Researcher: An arginine on a strand of our target, a DUF732 domain-containing protein, is the only charged residue in the binding site. The binder is a nanobody, with residues numbered sequentially along each chain rather than by an antibody scheme.

The target is: MANVEEHTQGFLVEWYGPQAPTNSIGDVVDRLNNSAASASTDGKQVRLLTAMGVPADDYAFGVFAAESAALVAQVCQDAGDPAQRISSAVGWMRSRDC

The starting design is: DVQLVESGGGSVQAGGSLRLSCAASGRGVIILIMAWFRQAPGKEREFVVAINPLVGITSYADSVKGRFTISVDNAKDTVYLQMNSLKPEDTAVYYCAASEVLDYKEEAMDYWGLGTQVTVSS

The predicted pose of the binder on its target:
């Protein structure tokens, strides 16, 4: 509990179906990072933590740290990769201070 | 879970206006679609309009374009349907619906209200 980011929450974003960017996840990551960087320049806290494509399932996901789900949805929309589902996410991570 | 409560239905003369409201309550899920469907007597339920409340993107059925406007007040978790230039053909029970996925189809809706009656007389 000690190292929760005070202004951001975790969000899982999913893309699925034949158009899911399973083999092109790197291009999606580049677009998402550019979009998140533009939002961050405006003082809004949002960043992509990781993304993964699962080609066999026509499925991909990304994990964001952000102020809100609306900000995540807007970043994905502006990148040209509209989120098909967004969930509040929590996870265990090895912290630098543990 | 999400609960949806419609209001604002009523009777109006052709050419008139009504504003429907759908108040959403509940927690724990993120809604990507809020939509209105309608069902006239003896007809199947049909799509009217949808909005992604997080980004503001809308989709309208052709039969209502230019006459109906959907909007959202995220502070009140409420969507509105402004219905102008109403026609007798708009007479129906109007249902608010919501989906956790970005899909406007009736089958994709996870939550439904009980409906509000709209009657447009000649």
């Amino acid at each position: 509990m000690a190292n929760v980011e005070e202004h951001t929450q975790g969000f899982l974003v999913e893309w699925y179906g034949p158009q899911a960017p399973t083999n092109s996840i790197g291009d999606v990551v580049d677009r998402l990072n550019n979009s998140a960087a533009s939002a961050s320049t405006d003082g809004k806290q949002v960043r992509l933590l990781t993304a993964m494509g699962v080609p066999a399932d026509d499925y991909a996901f990304g994990v964001f740290a952000a102020e809100s789900a609306a900000l995540v949805a807007q970043v994905c929309q502006d990148a040209g990769d509209p989120a098909q589902r967004i969930s509040s996410a929590v996870g265990w991570m090895r912290s630098r201070d543990c | 879970d999400v609960q949806l409560v419609e209001s604002g239905g009523g009777s109006v003369q052709a050419g008139g206006s009504l504003r429907l409201s759908c108040a959403a309550s509940g927690r724990g899920v993120i809604i990507l679609i809020m939509a209105w469907f309608r069902q006239a007597p003896g007809k199947e339920r049909e799509f009217v309009v949808a909005i992604n409340p997080l980004v503001g993107i809308t989709s309208y059925a052709d039969s209502v374009k230019g006459r109906f406007t959907i909007s959202v007040d995220n502070a009140k978790d409420t969507v509105y349907l402004q219905m102008n230039s109403l026609k007798p053909e708009d007479t129906a029970v109007y249902y608010c619906a919501a989906s956790e996925v970005l899909d406007y189809k009736e089958e994709a809706m996870d939550y439904w209200g009980l409906g509000t009656q709209v009657t447009v007389s000649s």

How do they meet?

Modeller: These binders are neither made nor tested; all structures and outcomes are computed. The target's arginine, R85, forms a salt bridge with E100 of the binder's CDR3 loop. Next along that loop, V101 rests against R85, and L102 against target Q84. In CDR1, I30 touches target F11, A69, I86 and S87, while L32 lies along the target strand from Q84 to I86. In CDR2, L54, V55 and I57 cover a target helix from A69 to Q77.

Researcher: Explain briefly how V101H with E107S changes binding.

Modeller: The pair sharply erodes predicted binding. Binder V101 leans on target R85, whereas E107 has no stable contact. The variant has no reliable pose, so the contacts cannot say which substitution is responsible. The starting design remains the running best.

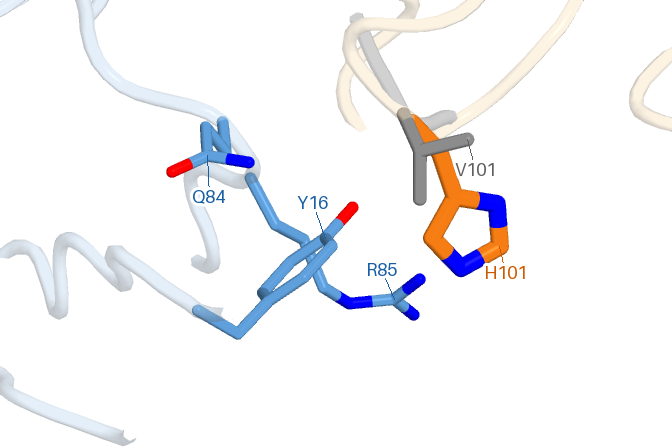
V101H is overlaid on the earlier pose, with the old side chain gray, the new one orange and target Y16, Q84 and R85 blue. Dashes in these pictures mark polar contacts in a single prediction; the text follows the consensus of the predictions, so the two can differ.

Researcher: Is binding diminished with L54H and L102Y?

Modeller: Yes, greatly, in the prediction. Binder L54 covers target A69, A70 and A73, and L102 both touches target Q84 and hydrogen-bonds to it, backbone to backbone. No dependable pose remains. Polar histidine may suit the alanines poorly, or tyrosine may crowd the strand.

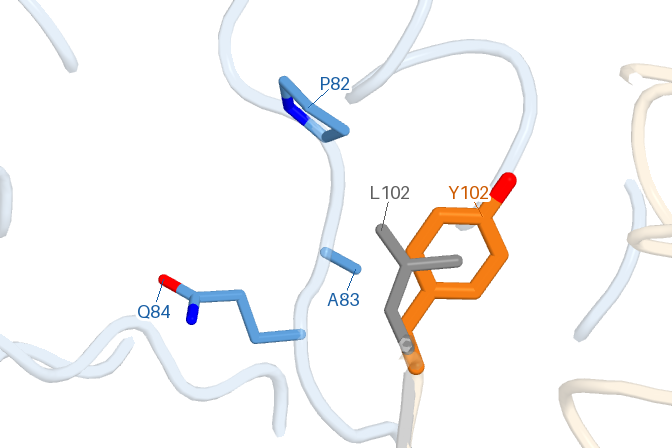
L102Y is overlaid on the earlier pose beside target P82, A83 and Q84.

Researcher: Would L32M with V55L hurt the binder's grip?

Modeller: No, the pair is predicted to improve it, and both carry forward. Binder M32 keeps target R85 and I86 but gives up Q84. The longer L55 keeps target A73 and Q74 and reaches Q77, which binder I57 largely relinquishes. Flexible methionine may fit the strand better, or leucine may cover the helix better; this variant cannot separate them.

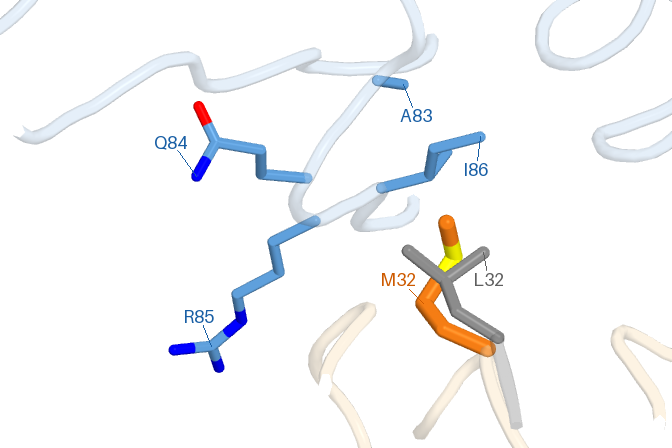
L32M is shown with target A83, Q84, R85 and I86.

Researcher: Does E100D enhance binding?

Modeller: No, it greatly reduces predicted binding, and the binder's placement becomes uncertain. Aspartate keeps the negative charge but is one carbon shorter, so the salt bridge to target R85 probably needs glutamate's reach.

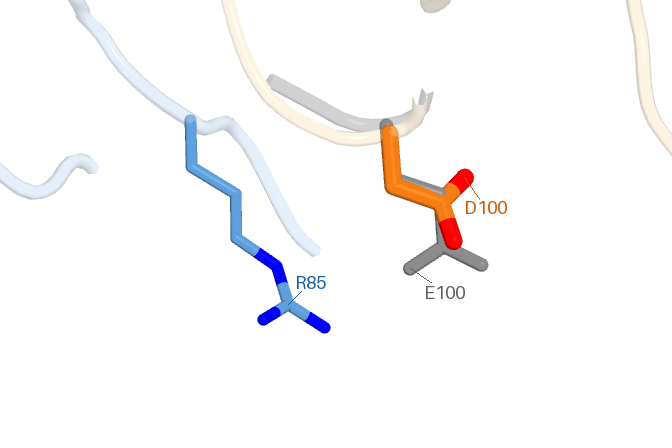
E100D is overlaid on the earlier pose near target R85.

Researcher: Would one anticipate L102N to bind less well than the running best?

Modeller: Yes, much weaker binding is anticipated, with no trustworthy pose. Asparagine could in principle keep the backbone hydrogen bond to target Q84, which suggests that leucine's side-chain packing there, or its effect on loop shape, also matters.

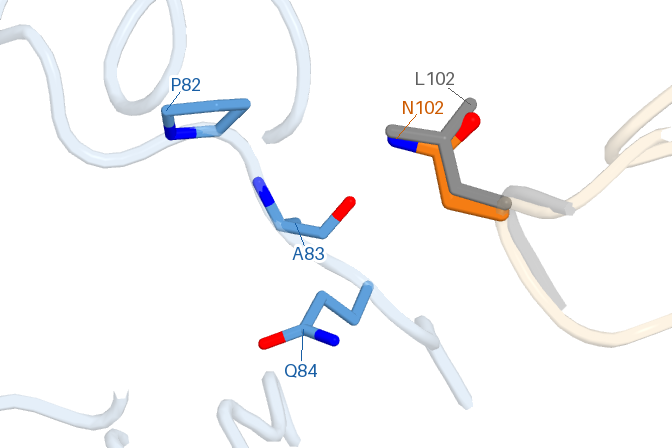
L102N is superimposed on the earlier pose by target P82, A83 and Q84.

Researcher: What happens to binding with I30R and I57T?

Modeller: It is predicted to fall steeply. Binder I30 nestles among target F11, A69, I86 and S87, while I57 now only grazes target Q77. The variant cannot be placed reliably. A charge in that mostly nonpolar patch is a plausible cause, though I57T may contribute.

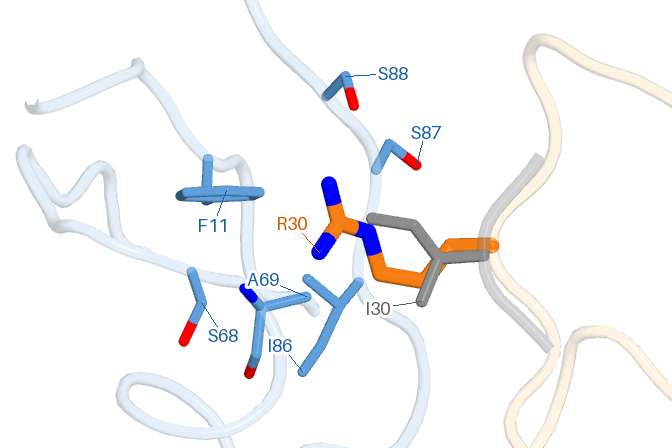
I30R is overlaid on the earlier pose among target residues including F11, A69, I86 and S87.

Researcher: How does L55R with V101Y change binding?

Modeller: It severely erodes modelled binding. Binder L55 lies on target A73, Q74 and Q77, and V101 on target R85, but their replacements have no clear placement. Either larger side chain might be hard to accommodate.

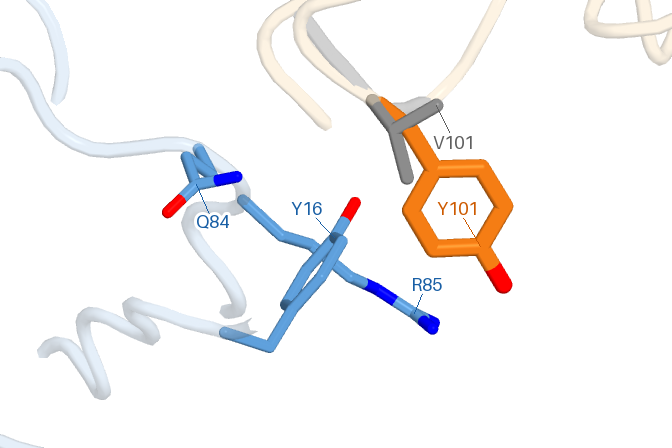
V101Y is laid onto the earlier pose beside target Y16, Q84 and R85.

Researcher: Is binding diminished in the variant with L55F and E100R?

Modeller: Yes, predicted binding is far weaker, and no convincing pose emerges. Arginine puts a positive charge where binder E100 pairs with target R85, so repulsion is likely. Phenylalanine may also be too bulky for leucine's place on the target helix.

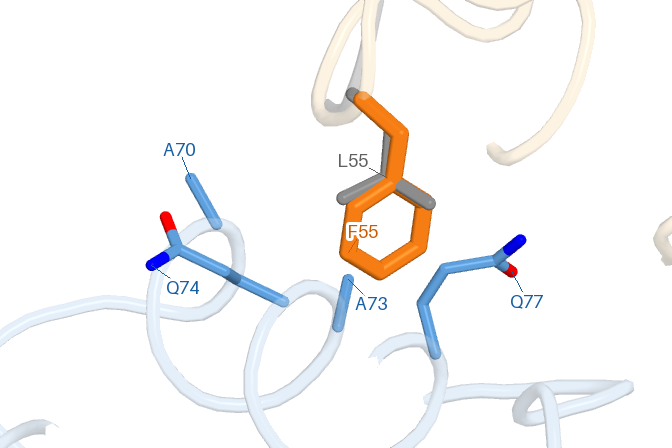
L55F is overlaid on the earlier pose against target A70, A73, Q74 and Q77.

Researcher: Would L55S with V101L hurt the grip?

Modeller: Yes, it is expected to weaken binding greatly. Serine offers little of leucine's nonpolar surface to the target helix, and V101L alters the shape presented to target R85. Without a dependable pose, either remains a possible cause.

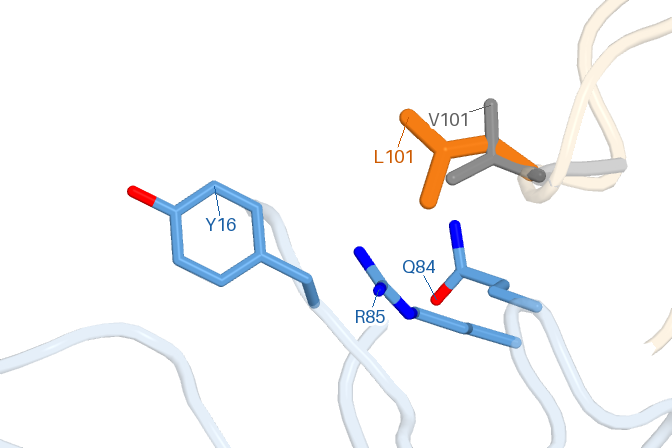
V101L is shown with target Y16, Q84 and R85.

Researcher: Does I30R with L54M enhance binding?

Modeller: No, it sharply reduces computed binding and leaves the pose unresolved. Both variants containing I30R fare badly, consistent with the patch around target F11 and I86 preferring a nonpolar partner. Still, I30R is not isolated, and methionine could disturb the fit of binder L54 on the helix alanines.

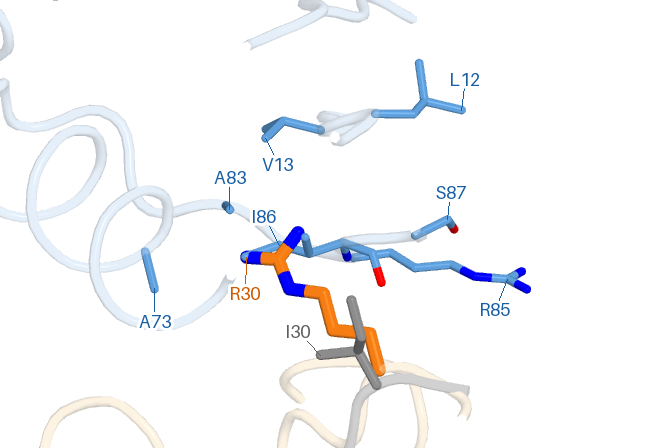
I30R is superimposed on the earlier pose with target residues including L12, V13, R85 and I86.

Researcher: Would one expect E100W to bind less well than the running best?

Modeller: Yes, far weaker binding is expected, with no settled pose. Tryptophan is bulky and neutral, so it cannot replace the salt bridge to target R85, and any stacking against the arginine apparently fails to compensate.

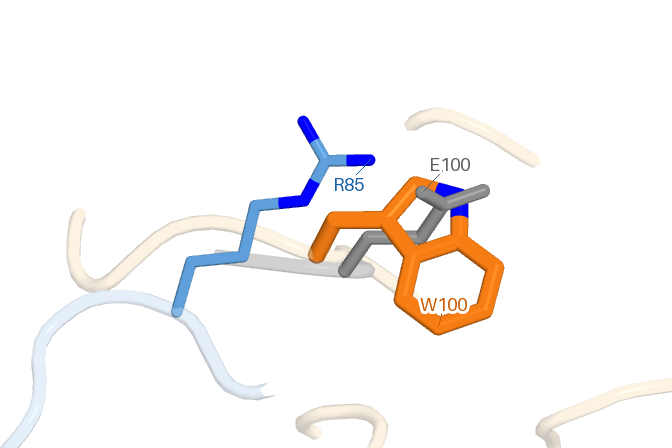
E100W is laid onto the earlier pose next to target R85.

Researcher: What happens to binding in the L54I variant?

Modeller: It is predicted to drop a long way, and the placement becomes unreliable. Isoleucine matches leucine in size but branches closer to the backbone. The surface of target A69, A70 and A73, or the binder loop itself, therefore seems sensitive to shape as well as nonpolar character.

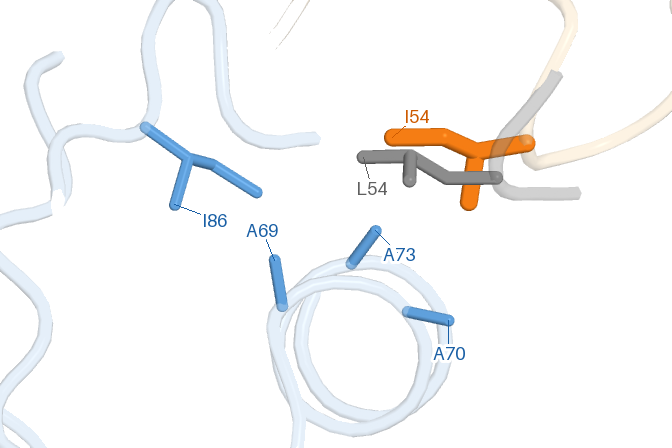
L54I is shown with target A69, A70, A73 and I86.

Researcher: Explain briefly how L55P with L102P changes binding.

Modeller: The pair badly erodes predicted binding, leaving no credible pose. The leucines contact the target helix and Q84, respectively. Proline restricts the backbone and lacks an amide hydrogen, so it could distort either loop or upset the backbone pairing with Q84.

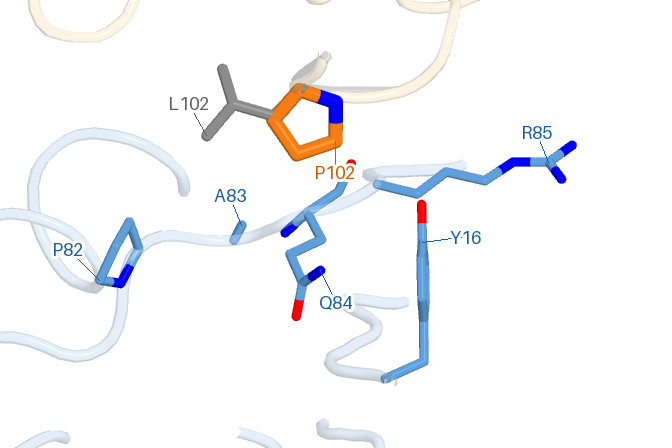
L102P is overlaid on the earlier pose near target Y16 and P82 through R85.

Researcher: Is binding diminished with V101H alone?

Modeller: No, predicted binding is enhanced, and H101 joins the running best. Valine's packing against target R85 gives way to a hydrogen bond from histidine to target Y16, which plausibly explains the gain. The earlier loss with V101H may thus reflect E107S, or the different residues then at binder positions 32 and 55.

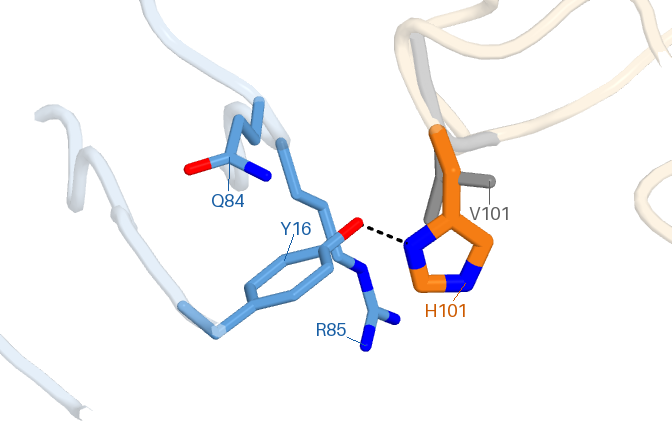
V101H is shown with target Y16, Q84 and R85.

Researcher: Would M32L with L55G hurt the binder's grip?

Modeller: Yes, the modelled grip weakens greatly and the pose is uncertain. In the running best, M32 touches target A83, R85 and I86, and L55 spans target A73, Q74 and Q77. Leucine at 32 is accommodated in the starting design, so suspicion leans toward glycine, which removes a side chain and loosens the loop, but neither substitution is isolated.

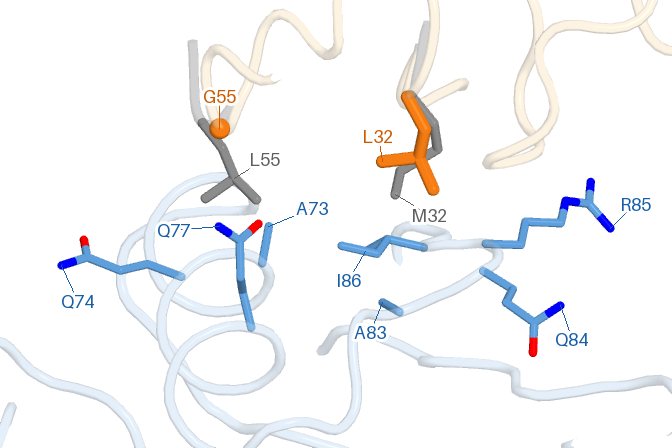
M32L and L55G are shown with target A73, Q74, Q77 and A83 through I86.

Researcher: Does the E100H variant enhance binding?

Modeller: No, predicted binding is much reduced, without a reliable pose. Histidine has no negative charge to offer target R85. Together with the other replacements here, this suggests that both charge and length matter.

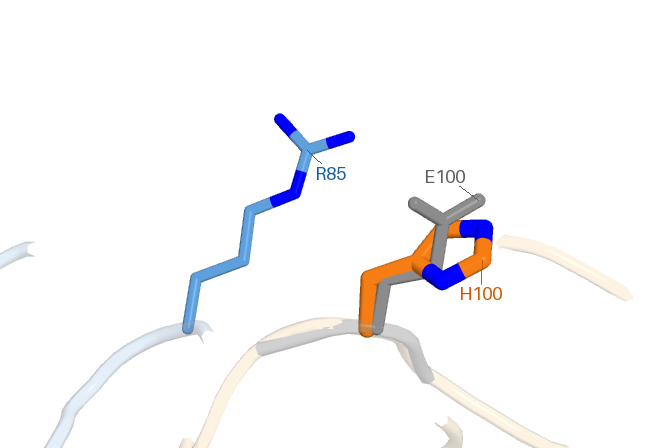
E100H is superimposed on the earlier pose beside target R85.

Researcher: Would one anticipate H101I with L102N to bind less well than the running best?

Modeller: Yes, far weaker binding is anticipated, and no clear placement survives. Isoleucine's side chain cannot hydrogen-bond to target Y16, and asparagine replaces the leucine resting on target Q84. L102N is already damaging alone, so the cost of H101I is unknown.

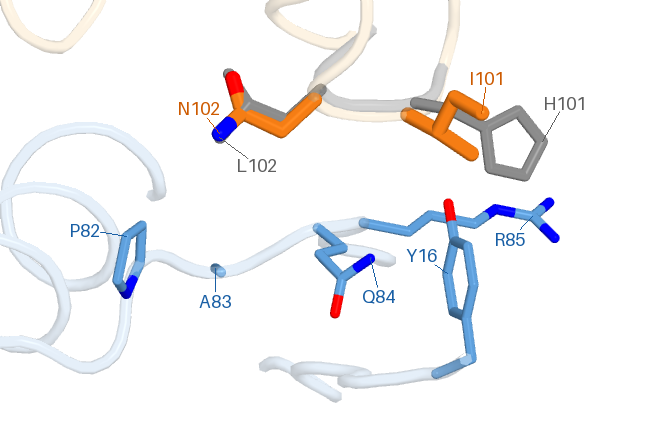
L102N and H101I are overlaid on the earlier pose with target Y16 and P82 through R85.

Researcher: What happens to binding with L55V and Y104E?

Modeller: It is predicted to go up, and both substitutions are kept. Binder V55 holds target A73 and Q74, binder I57 regains target Q77, and binder L54 loses target A69. Neither tyrosine nor glutamate at binder position 104 contacts the target consistently. The contacts do not explain the gain or show which substitution supplies it.

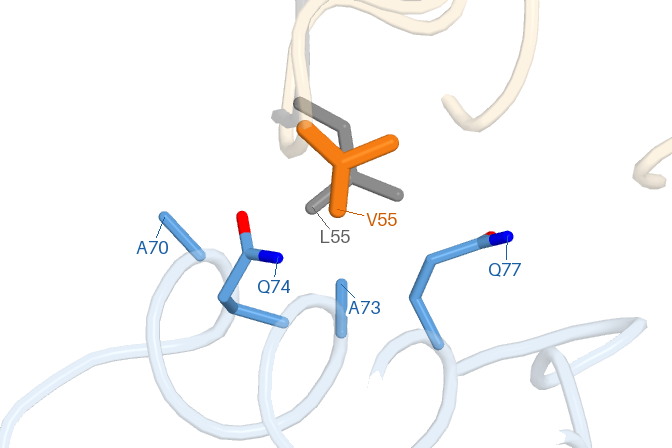
L55V is shown with target A70, A73, Q74 and Q77.

Researcher: Which design is best overall?

Modeller: The one carrying L32M, V101H and Y104E, with position 55 back at its starting valine. It is predicted to bind far better than the start, and its interface is modelled with confidence.

Its sequence is: DVQLVESGGGSVQAGGSLRLSCAASGRGVIIMIMAWFRQAPGKEREFVVAINPLVGITSYADSVKGRFTISVDNAKDTVYLQMNSLKPEDTAVYYCAASEHLDEKEEAMDYWGLGTQVTVSS

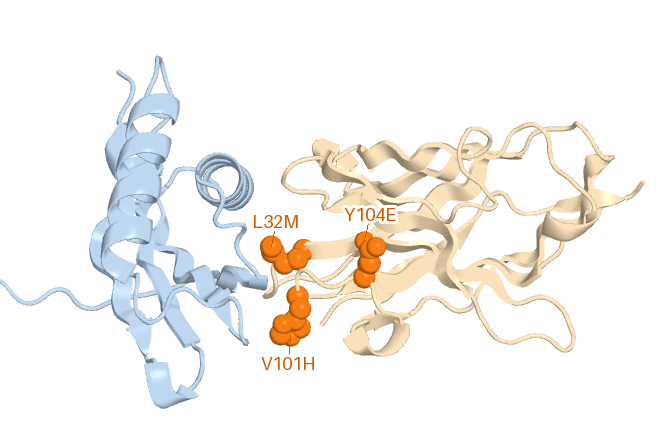
The final complex shows the target in pale blue and the binder in pale orange, with side chains that differ from the start as orange spheres.

Researcher: What does this target want from a binder?

Modeller: In CDR3, the predictions favor glutamate at 100 to reach target R85, histidine at 101 to hydrogen-bond with target Y16, and leucine at 102 to lie against target Q84 while their backbones pair. Single substitutions support each of these choices.

Elsewhere they favor nonpolar side chains of fitting shape. Binder I30 sits by target F11 and I86, M32 along the target strand, and L54 on the helix alanines. Valine or leucine at 55 covers target A73 and Q74, with binder I57 meeting Q77 when 55 is valine. Apart from L54, these preferences rest on paired substitutions and are less certain, as is any benefit from binder E104.

The predictions argue against shortening E100 or removing its negative charge, putting asparagine at 102, or shifting the branch point at 54. More tentatively, they disfavor arginine at 30, proline in the contacting loops, and very small, charged or aromatic residues at 55. Even conservative substitutions can be costly on this surface, so the favored side chains match it in length and shape as well as chemistry.